The target is tRNA-specific adenosine deaminase from Mahella.

Target sequence: MSDKIDRLYKFMSEAIKEAELAAAEGEVPIGAVVAKGDEIIGRGHNQVEGLHDATAHAEMLAIRQAMAAINDWRLDGCELYTTLEPCAMCTGAMMLCRIEQLIYGAPDLKWGCAGTLYNLPRDRRFDRNIEIIAGIGEQRCEEMLKKFFENRRNDN

Starting nanobody, numbered sequentially along the chain: QVQLVESGGGLVQAGDSLTLSCAASGRTSSIDTMGWFRQHPGKEREFVASILLDRPLAYYADSVKGRFTISRDDVKNMVYLQMNSLKPEDTAVYYCAARGGGVIYVGGRYYDYWGQGTQVTVSS

Backbone model:
């Protein structure tokens, strides 16, 4: 369980920095980090366009980096921070790799599967349940998305 | 529709204890998360504590961790906030809040139901 709100904002600020990198690359500004204790062991940001890969989500890249960093597919004791509510694919990945807590900024009205359309991490039919805390840095996370889509409309 | 009614606020001395209660009524099957927020004079509401109703998992703001305990009584449909070692900076209006969806939001704008608030004043 996350013990501190200040800790949640600390790690979400790092996910937000990843989202800013995505925006700078012309990607939807979504960022994620995996934390274990006081360390970030995985980072990622959206790279769907750059990699031509619909699965290249911030969460997936952060999880892959974390597993590589500890040389293990099991991320016991880890928290995932992401700027946007994860989709069905990413919530499934979290359950499979044993992420214990999910912290996200803004809800995703279109694809969100951690409280909006479904709540897969809390569905009792799965053998694992993930604690979910949301709204951390939400205003900033929403502003990045709005600015990104506004700029694309103006450029197109 | 869910109604939330807080009780138990009042004036106490620094170091004292106080228990706030929140009674939920109406269509309570639509909620699975309840919590407490507080509002200091001139400030926005801030998160205090929250609990998932389907299991005894609770989250606390750092400023109250170790001093405050949130709990529930399934039979009475009540949620409590036990406040120990109260300090003058705990002085605020305390609000009970509820939502569905199994997600703890630390911001207040996603809670669907709110109580009227109960004043807690801690004098030095």
């Amino acid at each position: 369980m996350s013990d501190k709100i200040d800790r949640l904002y600390k790690f979400m600020s790092e996910a937000i920095k990843e989202a800013e990198l995505a925006a700078a690359e012309g990607e939807v500004p979504i960022g994620a980090v995996v934390a274990k204790g006081d360390e970030i062991i995985g980072r990622g940001h959206n790279q769907v366009e750059g990699l031509h890969d619909a699965t290249a989500h911030a969460e997936m890249l952060a999880i892959r980096q974390a597993m590589a960093a500890i040389n293990d597919w099991r991320l016991d004791g880890c928290e995932l921070y992401t700027t946007l509510e994860p989709c069905a694919m990413c919530t499934g990945a979290m359950m499979l790799c044993r992420i214990e807590q999910l912290i996200y900024g803004a809800p995703d009205l279109k694809w969100g599967c951690a409280g909006t359309l479904y709540n897969l991490p809390r569905d009792r039919r799965f053998d694992r349940n993930i604690e979910i805390i949301a709204g951390i840095g939400e205003q900033r996370c929403e502003e990045m998305l709005k600015k990104f889509f506004e700029n694309r409309r103006n450029d197109n | 529709q869910v109604q939330l009614v807080e009780s138990g606020g009042g004036l106490v001395q620094a170091g004292d204890s106080l228990t706030l209660s929140c009674a939920a009524s109406g269509r309570t099957s639509s909620i699975d998360t309840m919590g407490w927020f507080r509002q200091h004079p001139g400030k926005e509401r801030e998160f205090v504590a929250s609990i998932l109703l389907d299991r005894p998992l609770a989250y606390y703001a750092d400023s109250v961790k170790g001093r405050f305990t949130i709990s529930r009584d399934d039979v009475k449909n009540m949620v409590y906030l036990q406040m120990n070692s109260l300090k003058p900076e705990d002085t605020a209006v305390y609000y009970c809040a509820a939502r569905g969806g199994g997600v703890i939001y630390v911001g207040g704008r996603y809670y669907d139901y709110w109580g009227q608030g109960t004043q807690v004043t801690v004098s030095s």

All structures and outcomes here are computed, so the rankings reflect predictions and not measured affinities.

## Step 1: positions 58 and 105

Problem: What do Ala58Arg in CDR2 and Tyr105His in CDR3 do to the starting binder?

Solution: Predicted affinity decreases, and the variant cannot be placed reliably on the target. Ala58 only grazes target Met1, whereas Tyr105 hydrogen-bonds to target Tyr104 and rests on Ala134 and Gly135. A shorter histidine may fall short of that bond, though the bulky arginine could also be responsible.

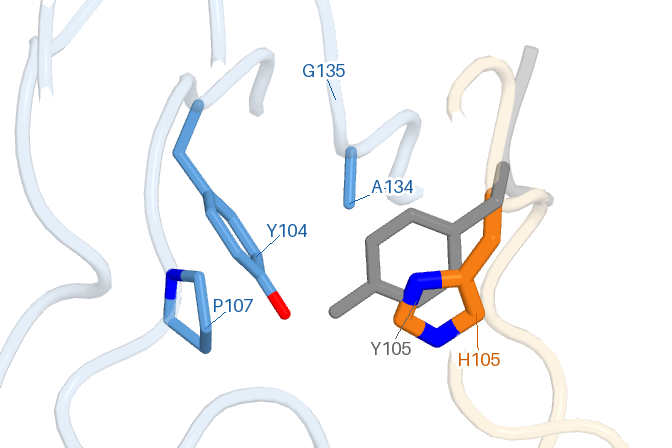
Tyr105His near target Tyr104, Ala134 and Gly135, with the old side chain gray, the new one orange and target residues blue. The close-ups each come from a single predicted structure, whose polar contacts are dashed; only those that persist from model to model count as bonds in the text.

## Step 2: positions 101 and 103

Problem: How does the starting binder fare with Gly101Val and Val103Gln in CDR3?

Solution: It is predicted to bind much more weakly, with no dependable pose. Gly101 makes a backbone hydrogen bond to target Asn119, and Val103 lies against target Ile132. Valine may restrict the backbone at 101, or polar glutamine may suit the isoleucine poorly.

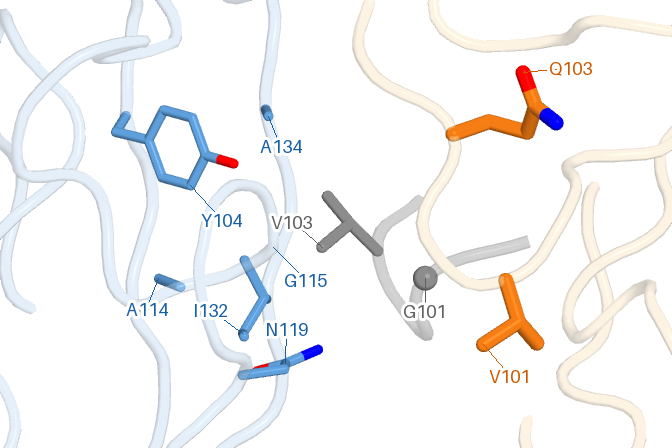
Gly101Val and Val103Gln, overlaid on the earlier pose, near target Asn119 and Ile132.

## Step 3: positions 102 and 107

Problem: What follows from Gly102Glu and Gly107Asn in the starting binder's CDR3?

Solution: The modelled interface improves greatly, making this the running best. Gly102 only brushes target Asn119 and Arg122, but Glu102 lies against Arg122 and forms a salt bridge with it. Position 107, previously without a steady contact, now hydrogen-bonds to target Glu138.

Binder Tyr59 also gains a hydrogen bond to target Asp6 and contact with Ile136, while the binder's Asp54 loses its bridge to Arg122 and its Gly101 lets go of Asn119. Both new side chains complement charged neighbours, so either may contribute.

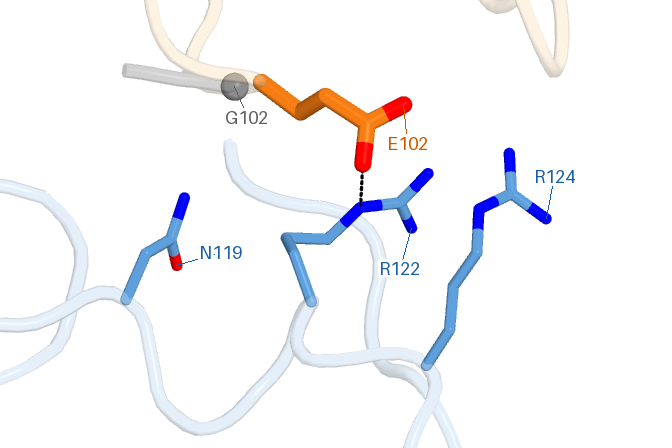
Gly102Glu beside target Asn119, Arg122 and Arg124.

## Step 4: positions 52 and 102

Problem: How do Leu52Glu in CDR2 and Glu102Ile in CDR3 affect the running best?

Solution: The predicted effect is strongly negative, and the binding position becomes uncertain. Isoleucine cannot keep Glu102's salt bridge to target Arg122. Leu52 has only a glancing contact with that arginine, and an acid placed there apparently fails to compensate or does harm itself.

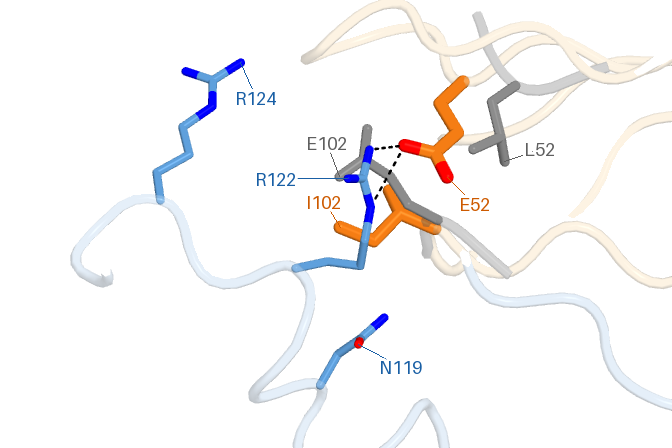
Glu102Ile and Leu52Glu near target Arg122 and Arg124.

## Step 5: positions 55 and 59

Problem: What happens with Arg55Leu and Tyr59Asp, both in CDR2?

Solution: Predicted affinity decreases sharply, and no reliable complex emerges. Despite the like charges nearby, binder Arg55 lies against target Arg124 and hydrogen-bonds to Asn129 and the Arg122 backbone. Binder Tyr59 hydrogen-bonds to target Asp6 and covers Leu8, Ile133 and Ile136. Leucine offers no side-chain hydrogen bonds, and aspartate would bring negative charge to a greasy patch beside another acid.

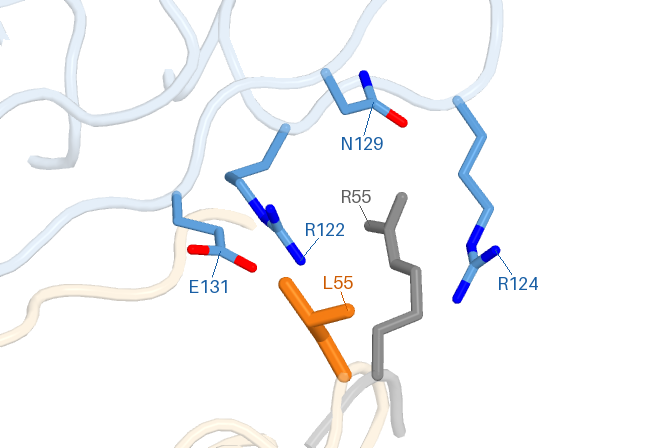
Arg55Leu, overlaid on the earlier pose, near target Arg122, Arg124 and Asn129.

## Step 6: positions 102 and 110

Problem: What is the effect of Glu102Asn and Tyr110Trp in CDR3?

Solution: The variant is far inferior by the score and lacks a convincing pose. Neutral asparagine cannot form Glu102's salt bridge with target Arg122. Binder Tyr110 sits against target Pro107 and hydrogen-bonds to Glu138, an arrangement that the larger tryptophan may not fit.

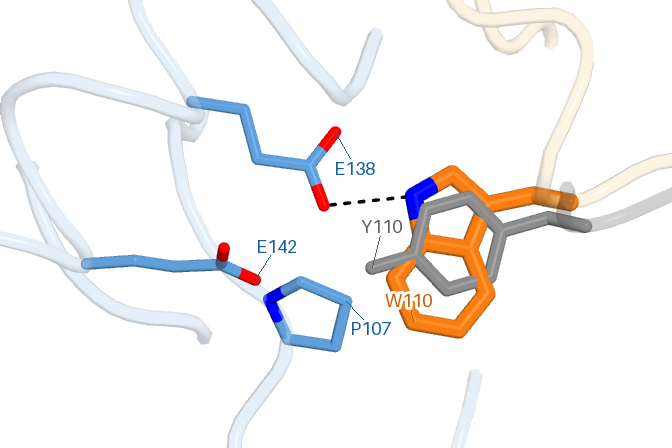
Tyr110Trp near target Pro107, Glu138 and Glu142.

## Step 7: positions 55 and 59

Problem: How does CDR2 respond to Arg55Phe and Tyr59Gly?

Solution: The modelled interface deteriorates severely, leaving the pose unsettled. Phenylalanine cannot reproduce Arg55's side-chain hydrogen bonds to the target, and glycine leaves nothing to cover target Leu8, Ile133 and Ile136. Either loss could explain the result.

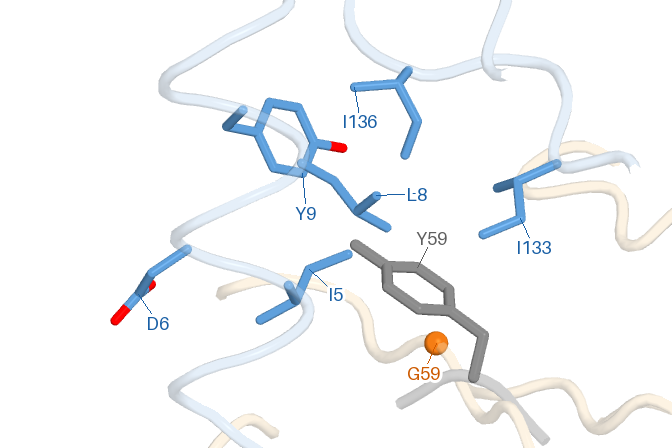
Tyr59Gly near target Asp6, Leu8, Ile133 and Ile136.

## Step 8: positions 105 and 110

Problem: What comes of Tyr105Thr and Tyr110Phe in CDR3?

Solution: This variant is predicted to bind far more weakly, and its placement is unreliable. The binder's Tyr105 hydrogen-bonds to target Tyr104, and its Tyr110 to target Glu138. Threonine is probably too short to preserve the first bond, and phenylalanine lacks the hydroxyl for the second.

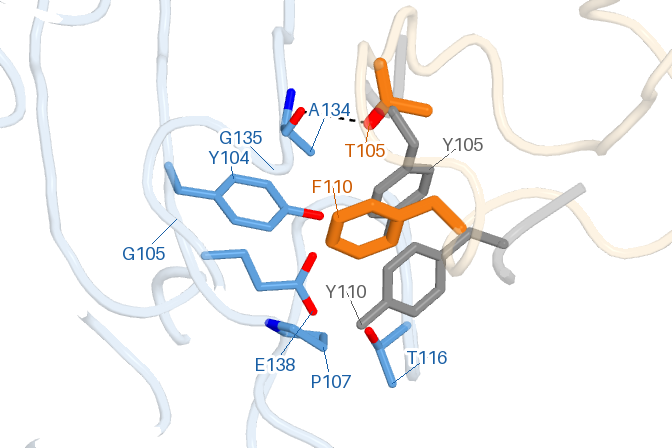
Tyr110Phe and Tyr105Thr near target Tyr104, Pro107, Ala134 and Glu138.

## Step 9: positions 109 and 110

Problem: What do Arg109Glu and Tyr110Phe in CDR3 do together?

Solution: Predicted affinity decreases steeply, with no trustworthy pose. Binder Arg109 forms salt bridges with Glu138 and Glu142 on a target helix, where a glutamate would be expected to meet repulsion. Phenylalanine at 110 again removes the hydroxyl that bonds to Glu138.

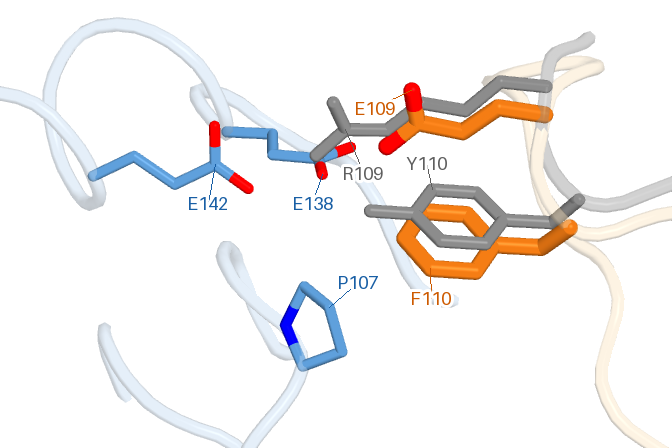
Tyr110Phe and Arg109Glu near target Pro107, Glu138 and Glu142.

## Step 10: positions 58 and 109

Problem: How do Ala58Thr in CDR2 and Arg109Lys in CDR3 compare with the running best?

Solution: The variant is superior by the score, and both substitutions are carried forward. Neither alanine nor threonine at 58 makes steady contact with the target. Lys109 stays positive and keeps the salt bridge to target Glu138, though not to Glu142. In the binder's framework, Asp62 loses its hydrogen bond to the target's Asp6 backbone. These contacts do not explain the gain.

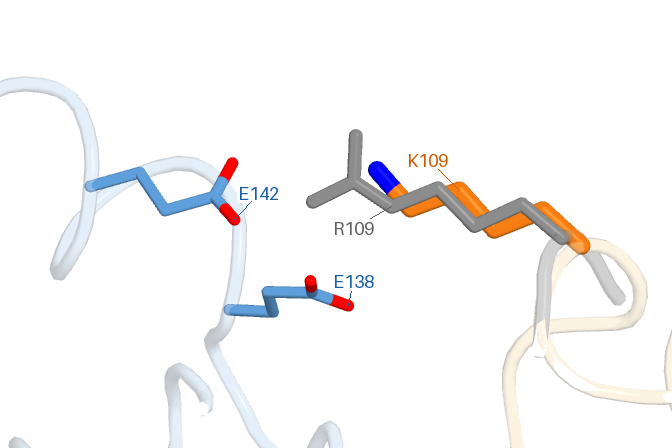
Arg109Lys beside target Glu138 and Glu142.

## Step 11: positions 55 and 59

Problem: What do Arg55Gln and Tyr59Arg in CDR2 do to the new running best?

Solution: The predicted effect is heavily negative, and the complex cannot be modelled with confidence. Glutamine can hydrogen-bond, but may lack Arg55's reach toward target Arg122 and Asn129. Arginine at 59 might pair with target Asp6, yet it replaces a ring lying on Leu8, Ile133 and Ile136 with a charged group.

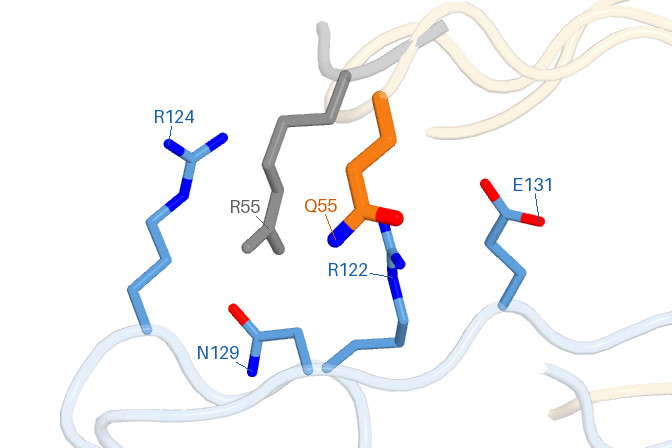
Arg55Gln, overlaid on the earlier pose, near target Arg122, Arg124 and Asn129.

## Step 12: positions 57 and 110

Problem: What results from Leu57Tyr in CDR2 and Tyr110His in CDR3?

Solution: The variant is predicted to bind more tightly and becomes the running best. Leu57 touches only target Glu131, while Tyr57 also reaches Arg122 and Ile132 and hydrogen-bonds to the Ile132 backbone. His110 keeps the tyrosine's contact with target Pro107 and its hydrogen bond to Glu138.

New backbone-mediated hydrogen bonds link binder Arg55, Glu102 and Asn107 to target Arg122, Asn119 and Gly135, respectively, although binder Tyr59 leaves Ile136. Tyr57's broader contact is a plausible cause of the gain, but it is not tested alone.

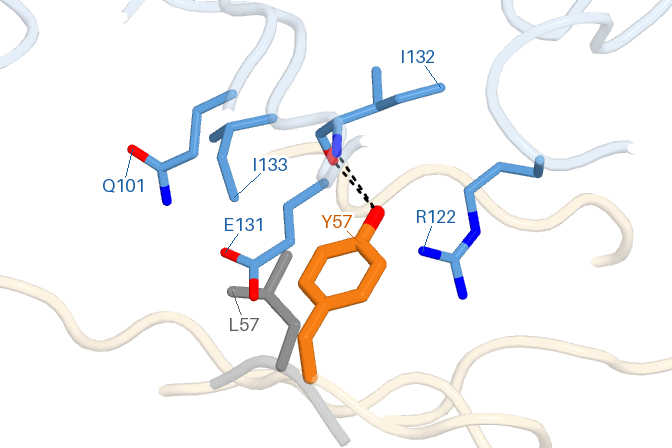
Leu57Tyr beside target Arg122, Glu131 and Ile132.

## Step 13: positions 102 and 110

Problem: How does the running best fare with Glu102Leu and His110Tyr in CDR3?

Solution: Its modelled interface deteriorates greatly. Leu102 still lies against target Arg122, but the salt bridge and the backbone bond to Asn119 disappear. Binder Asp54 picks up a bridge to Arg122, while binder Arg55 loses its hydrogen bonds there. Tyr110 makes the same contacts as histidine, which points to position 102 as the likelier cause.

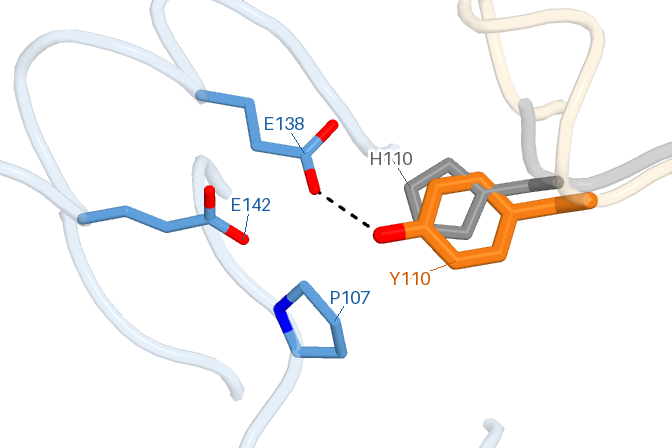
His110Tyr beside target Pro107, Glu138 and Glu142.

## Step 14: positions 59 and 105

Problem: What changes with Tyr59Phe in CDR2 and Tyr105Val in CDR3?

Solution: Predicted affinity decreases. Phe59 keeps contact with target Leu8 and Ile133 and adds Ile5. Val105 still touches target Ala134, but loses Gly135 and the hydrogen bond to Tyr104. Binder Tyr57 also trades its Arg122 contact and Ile132 backbone bond for target Gln101 and Ile133. The losses at 105 may matter, though this rearrangement clouds the attribution.

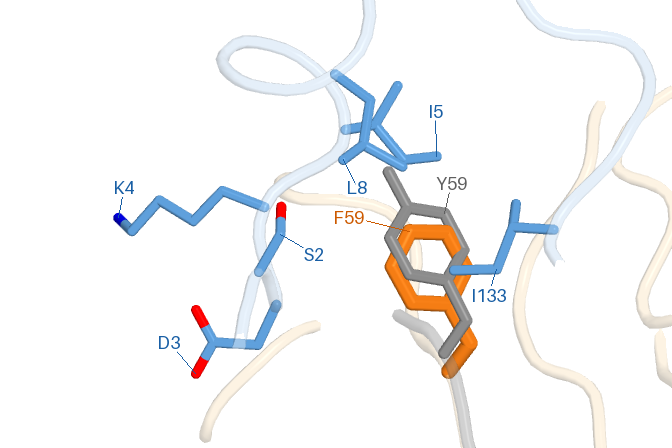
Tyr59Phe near target Ile5, Leu8 and Ile133.

## Step 15: positions 59 and 103

Problem: What is the outcome of Tyr59Ile in CDR2 and Val103Ser in CDR3?

Solution: The variant is far inferior by the score, so neither substitution is kept. Ile59 retains target Ile133 but exchanges Leu8 for Lys4 and Ile5. Ser103 still touches target Ile132 and adds a hydrogen bond to the Ala114 backbone. Binder Arg55 loses its bonds to target Arg122 and its contact with Arg124. The new bond apparently cannot offset the smaller nonpolar surface and the altered CDR2 contacts.

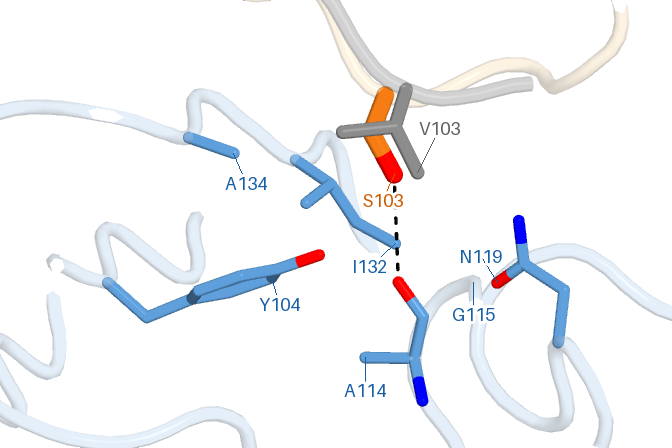
Val103Ser near target Ala114 and Ile132.

## What the target wants

The best design overall comes from step 12 and carries Leu57Tyr, Ala58Thr, Gly102Glu, Gly107Asn, Arg109Lys and Tyr110His. It is predicted to bind far more tightly than the start, with a confidently modelled interface.

Final sequence: QVQLVESGGGLVQAGDSLTLSCAASGRTSSIDTMGWFRQHPGKEREFVASILLDRPYTYYADSVKGRFTISRDDVKNMVYLQMNSLKPEDTAVYYCAARGGEVIYVNGKHYDYWGQGTQVTVSS

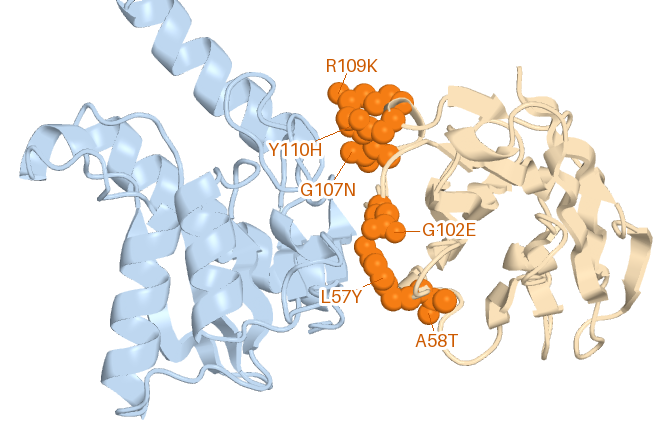
The final complex, with the target pale blue, the binder pale orange and side chains that differ from the start as orange spheres.

At the centre, binder Ile104 and Val106 pair backbone to backbone with the target strand at Ile132 and Ala134. Beside them, the predictions favor nonpolar Val103 against Ile132 and Tyr105 reaching target Tyr104. In CDR2 they favor Tyr57 over target Arg122, Glu131 and Ile132, Tyr59 on Leu8 and Ile133, and Arg55 hydrogen-bonding to the Arg122 backbone despite the like charge.

On the flanks, they favor complementary chemistry: binder Glu102 for target Arg122, and a positive residue at 109 for Glu138 and Glu142, both of which Lys109 bridges in the final model. Asn107 and His110 supply further hydrogen bonds to target Glu138.

The predictions argue against swapping Glu102 for a neutral residue, making 109 acidic, putting phenylalanine or tryptophan at 110, shortening Tyr105, making 103 polar, or replacing Arg55 or Tyr59. Because every step changes a pair of residues, these preferences for single positions remain inferences.